# Antibody design against the BAZ1A bromodomain

Target, the BAZ1A bromodomain (UniProt Q9NRL2): GGVHELSAFEQLVVELVRHDDSWPFLKLVSKIQVPDYYDIIKKPIALNIIREKVNKCEYKLASEFIDDIELMFSNCFEYNPRNTSEAKAGTRLQAFFHIQAQKL

Starting Fv, numbered sequentially along each chain: VH: QVQLQESGPGLVKPSQTLSLTCTVSGYSISSGYYWHWIRQHPGKGLEWIGSIHRSGDTDYNPSLKSLVTISADTSKNQFSLKLSSVTAADTAVYYCARTDYYWGSHRYGMDVWGQGTTVTVSS VL: DIQMTQSPSSVSASVGDRVTITCKASQSISSYVAWYQQKPGKAPEPLIYDASSLESGVPSRFSGSGSGTDFTLTISSLQPEDFATYYCQQFYSSPYTFGQGTKLEIK

In silico complex, binder last:
Amino acid sequence: GGVHELSAFEQLVVELVRHDDSWPFLKLVSKIQVPDYYDIIKKPIALNIIREKVNKCEYKLASEFIDDIELMFSNCFEYNPRNTSEAKAGTRLQAFFHIQAQKL
Amino acid sequence: QVQLQESGPGLVKPSQTLSLTCTVSGYSISSGYYWHWIRQHPGKGLEWIGSIHRSGDTDYNPSLKSLVTISADTSKNQFSLKLSSVTAADTAVYYCARTDYYWGSHRYGMDVWGQGTTVTVSS
Amino acid sequence: DIQMTQSPSSVSASVGDRVTITCKASQSISSYVAWYQQKPGKAPEPLIYDASSLESGVPSRFSGSGSGTDFTLTISSLQPEDFATYYCQQFYSSPYTFGQGTKLEIK
Repeated sequence: GGVHELSAFEQLVVELVRHDDSWPFLKLVSKIQVPDYYDIIKKPIALNIIREKVNKCEYKLASEFIDDIELMFSNCFEYNPRNTSEAKAGTRLQAFFHIQAQKL
Repeated sequence: QVQLQESGPGLVKPSQTLSLTCTVSGYSISSGYYWHWIRQHPGKGLEWIGSIHRSGDTDYNPSLKSLVTISADTSKNQFSLKLSSVTAADTAVYYCARTDYYWGSHRYGMDVWGQGTTVTVSS
Repeated sequence: DIQMTQSPSSVSASVGDRVTITCKASQSISSYVAWYQQKPGKAPEPLIYDASSLESGVPSRFSGSGSGTDFTLTISSLQPEDFATYYCQQFYSSPYTFGQGTKLEIK
């Protein structure tokens, strides 16, 4: 994408990071704290990694950016049951993301 | 200084509805992350009753069935507990508590508690 | 529901002693554990969040450790104001259950 598209990706990532339900998604899940996570989740991704990819212009299409964000949520819901604190945060942040993504 | 204070009747008859209010001062409830009700039975430990998220979403202990309602009134800076059809088993000290958001933290602890209010369910 | 089992149920100790209280979860809960201190007639007060992080204003003699299923609260040199009941609580999934408590008494 062009300069406007990269700026929009950065703005959206900043809004996600600032959201109070971003805490499960800021960095990759700790293997020490959650030993079986990487046995289950094969394509780990987090907001810090997505932000770095935006900064390095690694997204060529908006769909690639959106796919990484949706992968992040899909990983959360695959690993975490509905009644977990992480899944509840993910549900709210994903809803926020869908609203913000309409502006892309 | 954030302060939480429980209020409501100390004596409730069986089958009635227990209604408690938590008044928050020094902090807006709309800024908090979760607001909780917890109780402590005589000579026993602590039991989480339920919580309300800042969005209005509620989460209740399944052991209390559909008898629990938690609601918030941001204009009064209060949140409330209603527990219907009470029995002697609902006699306890009732606490309200806050979970606040802390930057980059997995902090879900209850960082501020009210003083507690004793509720007795008796004929 | 996740059961949180504390041990011991009570401990008798002297000022200056090192005290260790354990909390075992019925399943893996990452580090989503908090510890509270409760004195008679008072509300619980927060000590530790996220298994090992001290709450603001909590003396450095308190420490927490553990992840997964086994968690520990340690008081390195017991002071007179530390005689209380201690509870763990999990925040991994609702209902957010507490341990049954550990009463720390003067020997």

All structures and binding outcomes here were computed, not measured.

## Design 1

The substitutions were H to Y at VH position 53 and S to T at VL position 94. VH H53, in CDR-H2, had packed against and hydrogen-bonded to target R92. VL S94, in CDR-L3, had hydrogen-bonded to target N83 and K88.

The modelled interface deteriorated sharply. No reliable binding pose emerged, leaving no contacts to interpret, though tyrosine may have been too large beside R92.

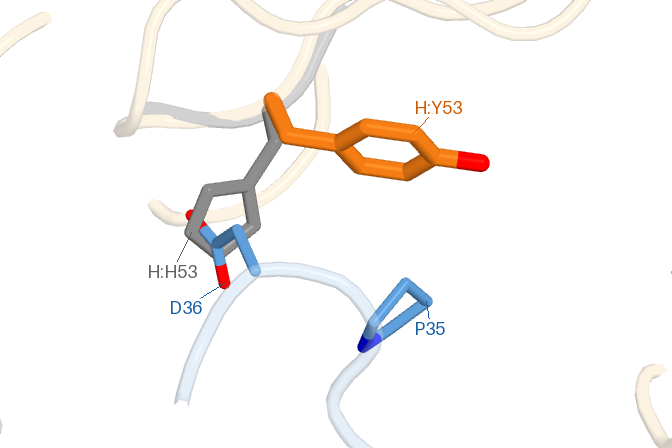
H to Y at VH position 53, with the old binder overlaid on the new pose, the old side chain gray, the new orange, and target P35 and D36 blue. Only one of the repeated predictions is pictured each time, with dashes for its possible hydrogen bonds; some don't hold up in repeat predictions, and the text doesn't count them.

## Design 2

S to Y at VL position 31 accompanied S to T at VL position 94. The first serine, in CDR-L1, had grazed target Q33, while the second had bonded to target N83 and K88.

Predicted binding was essentially unchanged, and the parent stayed. VL Y31 packed against Q33, and VL T94 kept the backbone bonds to N83. K88 lost its hydrogen bonds from VL positions 94 and 96 but gained packing from VH D59, so gains and losses may have cancelled.

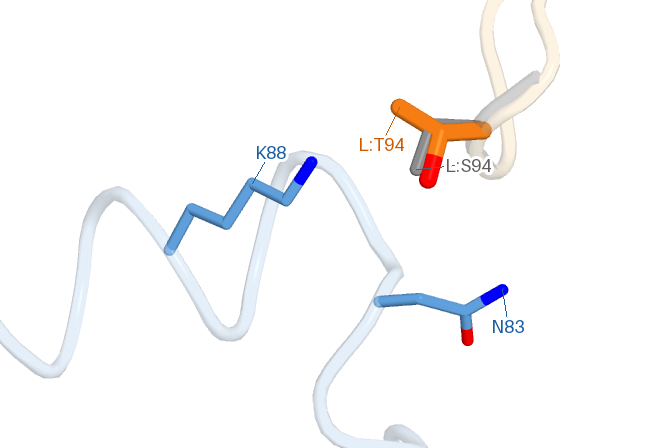
S to T at VL position 94, with target N83 and K88.

## Design 3

This design paired D to E at VH position 59 with S to T at VL position 94. Both old residues had engaged target K88, the CDR-H2 aspartate through a salt bridge.

It came out far behind in the prediction, with no dependable pose. Since design 2 tolerated the threonine, the likelier cause was glutamate, whose extra methylene could have misplaced the charge.

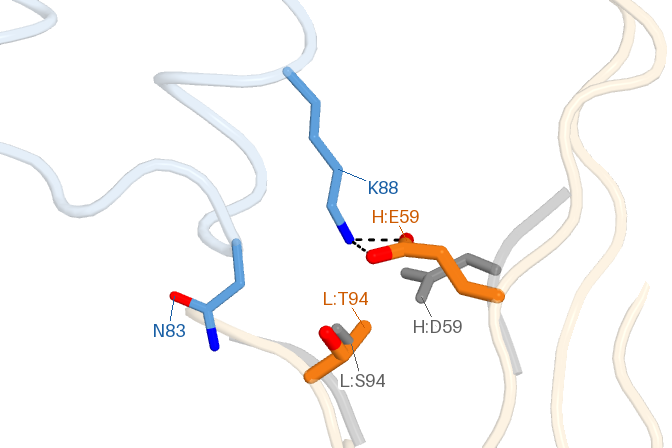
S to T at VL position 94 and D to E at VH position 59, with target N83 and K88.

## Design 4

CDR-H3 took Y to N at VH position 101 and H to M at VH position 106. The tyrosine had rested against target D20, the histidine against target W23.

Predicted binding was greatly reduced. The antibody could not be placed with confidence, so contacts could not explain the result.

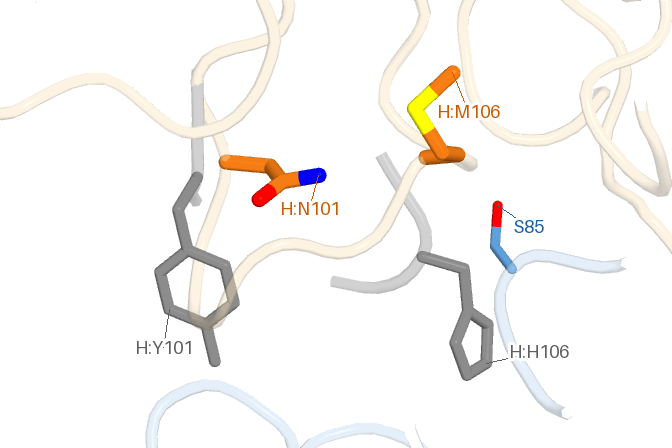
Y to N at VH position 101 and H to M at 106, with target S85 and the old binder overlaid on the new pose.

## Design 5

CDR-L3 received Y to W at VL position 92 and S to T at VL position 94. The tyrosine had packed against target T84 and shared a backbone hydrogen bond with target S85. The serine had bonded to target N83 and K88.

The modelled interface improved, making this the parent. VL W92 kept those contacts and reached target Y79, while VL Y32 gained packing against target W23. Contacts around K88 shifted as in design 2. The broader ring may have helped, although it was never tested alone.

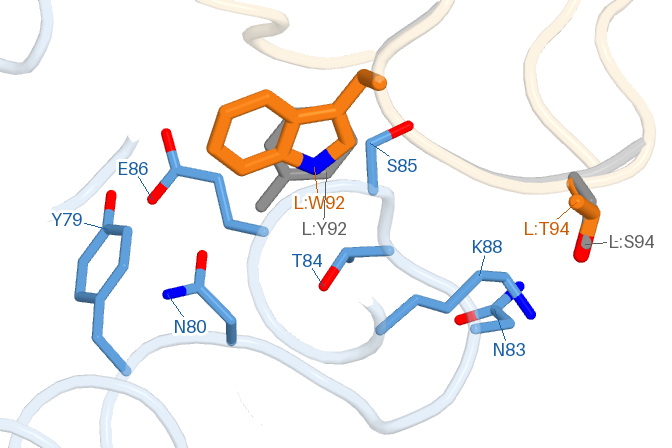
Y to W at VL position 92 and S to T at 94, with target Y79, N83, T84, S85 and K88.

## Design 6

The VL substitutions were S to Y at position 28, S to R at 30, S to T at 31 and W back to Y at 92. The CDR-L1 serines had at most brushed target Q33 or V34, while the tryptophan had packed against target Y79 and T84.

This design came out ahead in the prediction, and all four substitutions were carried forward. VL R30 lay against V34 and formed a salt bridge with target E86. VL Y28 reached target P35 and the Q33 backbone, and VH W103 gained a bond to the target V17 backbone. The new charge pair plausibly helped outweigh losses that included the Y79 contact.

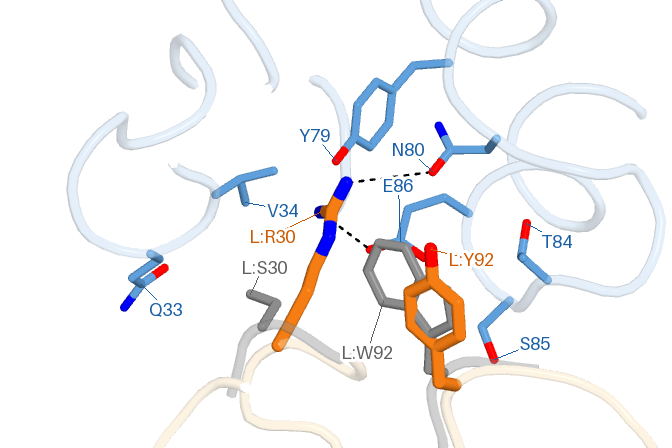
W to Y at VL position 92 and S to R at 30, with target V34, Y79, T84 and E86.

## Design 7

Y to E at VH position 34 and R to H at VH position 54 joined Y to L at VL position 28. The old residues had respectively hydrogen-bonded to target R92, salt-bridged target D20, and contacted target Q33 and P35.

Predicted binding fell steeply. VH E34 paired with target K88 rather than R92, VH H54 met D20 with a hydrogen bond and packing, and VL L28 made no lasting contact. Losing the D20 salt bridge and an R92 bond probably contributed.

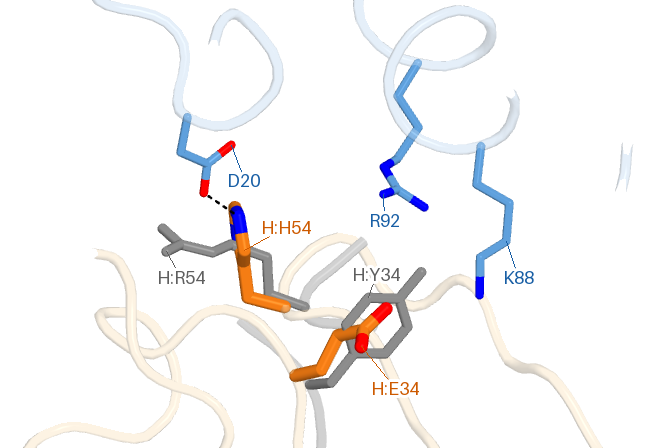
R to H at VH position 54 and Y to E at 34, with target D20, K88 and R92.

## Design 8

This design combined Y to E at VH position 102, Y to F at VH position 108 and F to W at VL position 91. VH Y102 had lacked stable contacts, VH Y108 had packed against target W23, and the VL F91 backbone had bonded to target S85.

The prediction was about level, so the parent remained. VH F108 covered both W23 and S85, VL W91 kept the backbone bond, and VL Y96 regained a bond to S85. Lost packing at target P35 and E86 may have offset the gains.

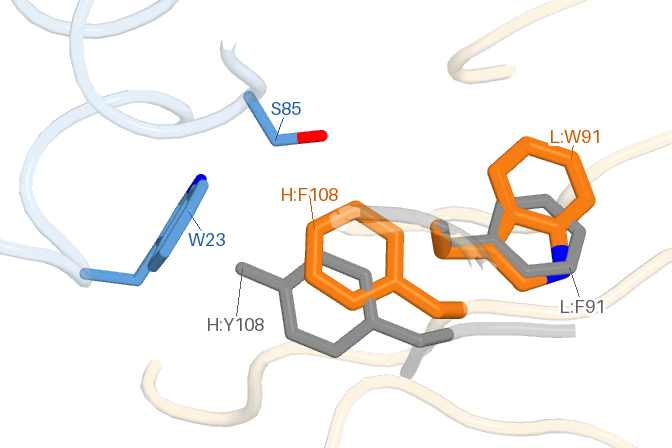
Y to F at VH position 108 and F to W at VL position 91, with target W23 and S85.

## Design 9

The substitutions were Y to S at VH position 101, G to W at VH position 104 and Y to H at VL position 28. The old residues had respectively packed against target D20, skimmed target W23 and L26, and contacted target Q33 and P35.

The modelled interface deteriorated, and the pose changed. VH W104 nestled among target residues including P24, V29, Y37, Y79 and N80, but VH S101 and VL H28 made no stable contacts. Accommodating tryptophan may have displaced the antibody from a better arrangement.

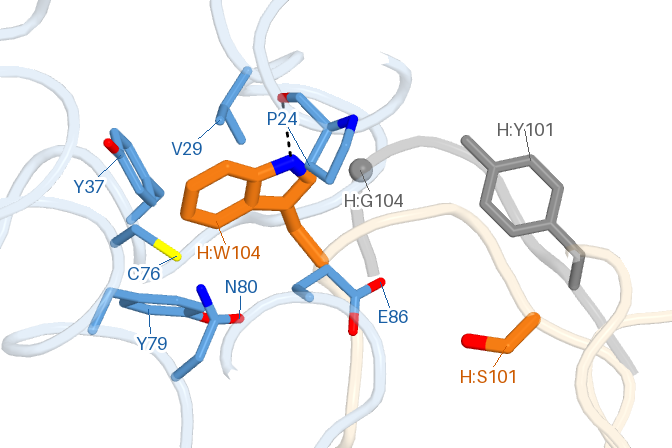
G to W at VH position 104 and Y to S at 101, with target P24, V29, Y37, Y79 and N80 and the old binder overlaid on the new pose.

## Design 10

VH took Y to E at position 102, H to M at 106 and Y to F at 108. VL took Y to S at position 28 and F to W at 91. VH H106 and Y108 had packed against target W23, VL Y28 had contacted target Q33 and P35, and VL F91 had bonded to target S85. VH Y102 had no regular partner.

Predicted binding improved, and this became the parent. VH M106 and F108 both met W23, with F108 also reaching S85, while VL S28 lost contact. Only VH M106 and VL S28 distinguished this from design 8. Flexible, nonpolar methionine may have fitted the W23 ring better, though the two effects were not separated.

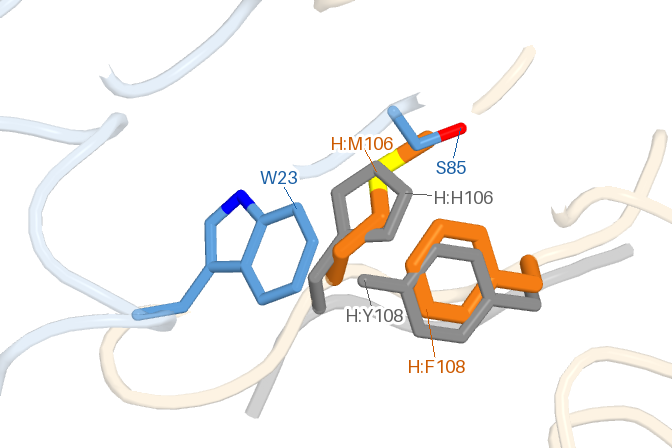
Y to F at VH position 108 and H to M at 106, with target W23 and S85.

## Design 11

Y to F at VH position 101 and M to F at VH position 106 accompanied S to A at VL position 93. The old residues had packed against target D20, W23, and the N83–T84 pair, respectively.

The modelled interface held about steady, and nothing was adopted. All three contacts survived, suggesting that neither hydroxyl was essential. VH D57 gained a salt bridge to target R92, while some packing at target D20 and V34 disappeared.

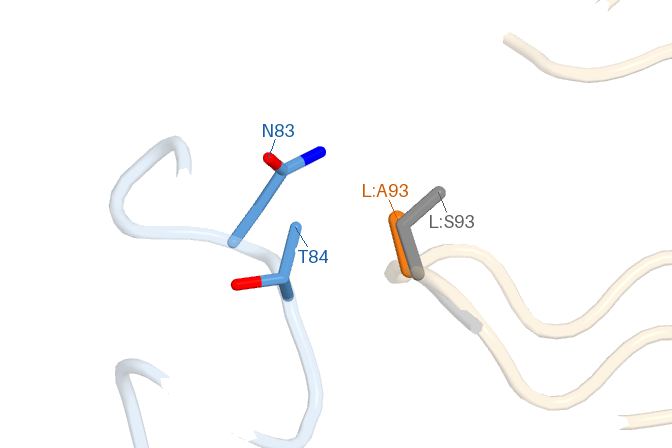
S to A at VL position 93, with target N83 and T84.

## Design 12

CDR-H3 received S to T at VH position 105 and M to F at VH position 106. The serine had only grazed target W23, whereas the methionine had packed against it.

Predicted binding was much the same, leaving the parent in place. VH T105 stayed peripheral, and VH F106 touched target W23 and S85. VH Y33 lost its hydrogen bond to W23, perhaps cancelling the added packing.

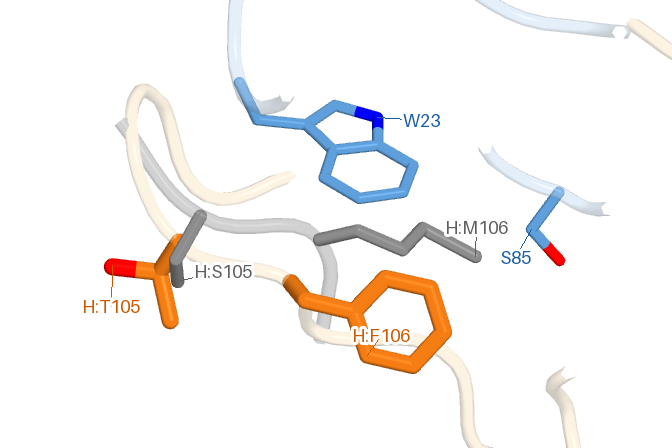
M to F at VH position 106 and S to T at 105, with target W23 and S85.

## Design 13

This design paired M to F at VH position 106, which had contacted target W23, with S to A at VL position 93, which had contacted target N83 and T84.

It roughly tied in the prediction and was not kept. VH F106 took over S85 on the target from VH F108, and target R92 traded its VH Y34 bond for a VH D57 salt bridge. Contacts seemed merely redistributed.

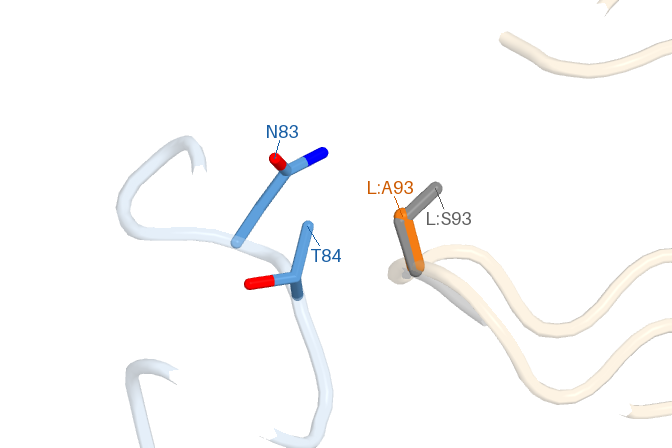
S to A at VL position 93, shown with target N83 and T84.

## Design 14

The VL substitutions were E to Q at position 55, a CDR-L2 site without stable target contact, and S to A at position 93, which had lain against target N83 and T84.

Predicted binding was effectively unchanged, and the parent stood. VL Q55 remained uninvolved and VL A93 preserved the packing, suggesting that a methyl group sufficed.

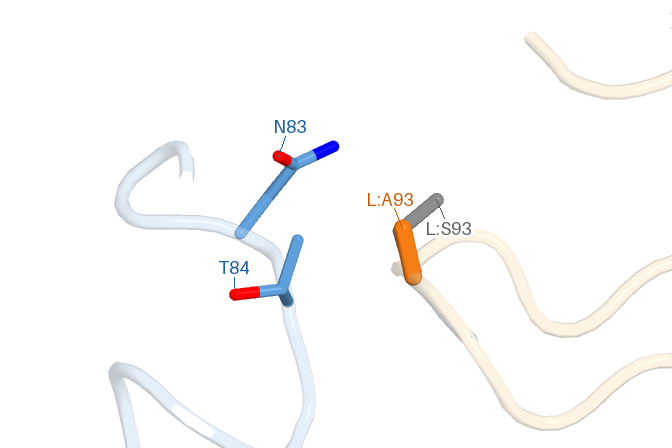
Target N83 and T84 with S to A at VL position 93.

## Design 15

M to H at VH position 106 was combined with S to G at VL position 93. The methionine had packed against target W23, the serine against target N83 and T84.

The design came out behind in the prediction. VH H106 still met W23, but VL G93 only brushed the target loop. Glycine's missing side chain and flexibility, histidine's polarity, or both could have been responsible.

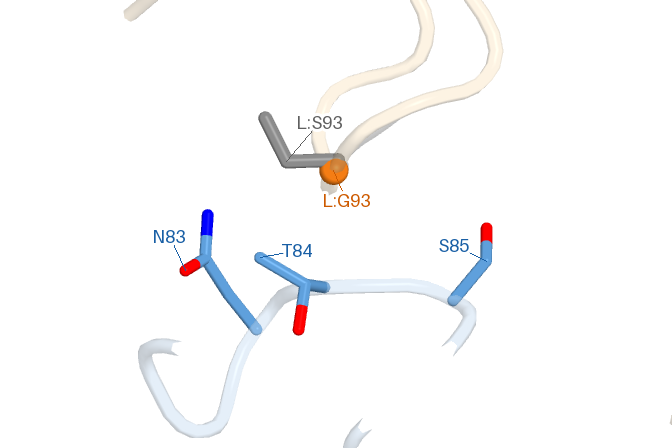
S to G at VL position 93, with target N83, T84 and S85.

## What the predictions favored

Design 10 was the best overall, far ahead of the start in predicted binding. It carried VH E102, M106 and F108, and VL R30, T31, W91 and T94.

Final sequence: VH: QVQLQESGPGLVKPSQTLSLTCTVSGYSISSGYYWHWIRQHPGKGLEWIGSIHRSGDTDYNPSLKSLVTISADTSKNQFSLKLSSVTAADTAVYYCARTDYEWGSMRFGMDVWGQGTTVTVSS VL: DIQMTQSPSSVSASVGDRVTITCKASQSIRTYVAWYQQKPGKAPEPLIYDASSLESGVPSRFSGSGSGTDFTLTISSLQPEDFATYYCQQWYSTPYTFGQGTKLEIK

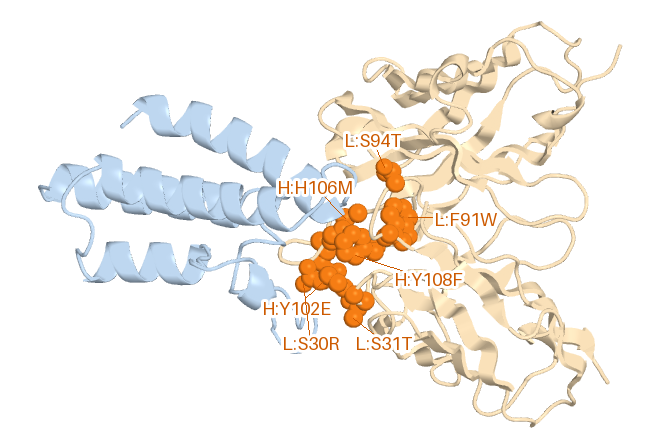
The final complex, with the target pale blue, the binder pale orange and side chains differing from the start as orange spheres.

The predictions favored complementary charges: VH R54 opposite target D20, VH D59 opposite target K88, and VL R30 opposite target E86. Hydrogen bonds ran from VH Y33 to target D21 and W23, from VH Y34 and H53 to target R92, and from VL Y32 to E86.

They also favored nonpolar packing around W23, with methionine or phenylalanine at VH position 106 and phenylalanine at 108. An aromatic ring at VH position 101 covered D20, and VH W103 lay against target V17, R18 and L26. CDR-L3 held target N83 to S85 largely through backbone bonds, with serine or alanine suiting VL position 93.

Designs fared worse in the predictions when they enlarged VH positions 53, 59 or 104, shrank VH position 101, replaced VH Y34 and R54 together, or put glycine at VL position 93. Each of these came with other substitutions, so they are cautions rather than isolated effects.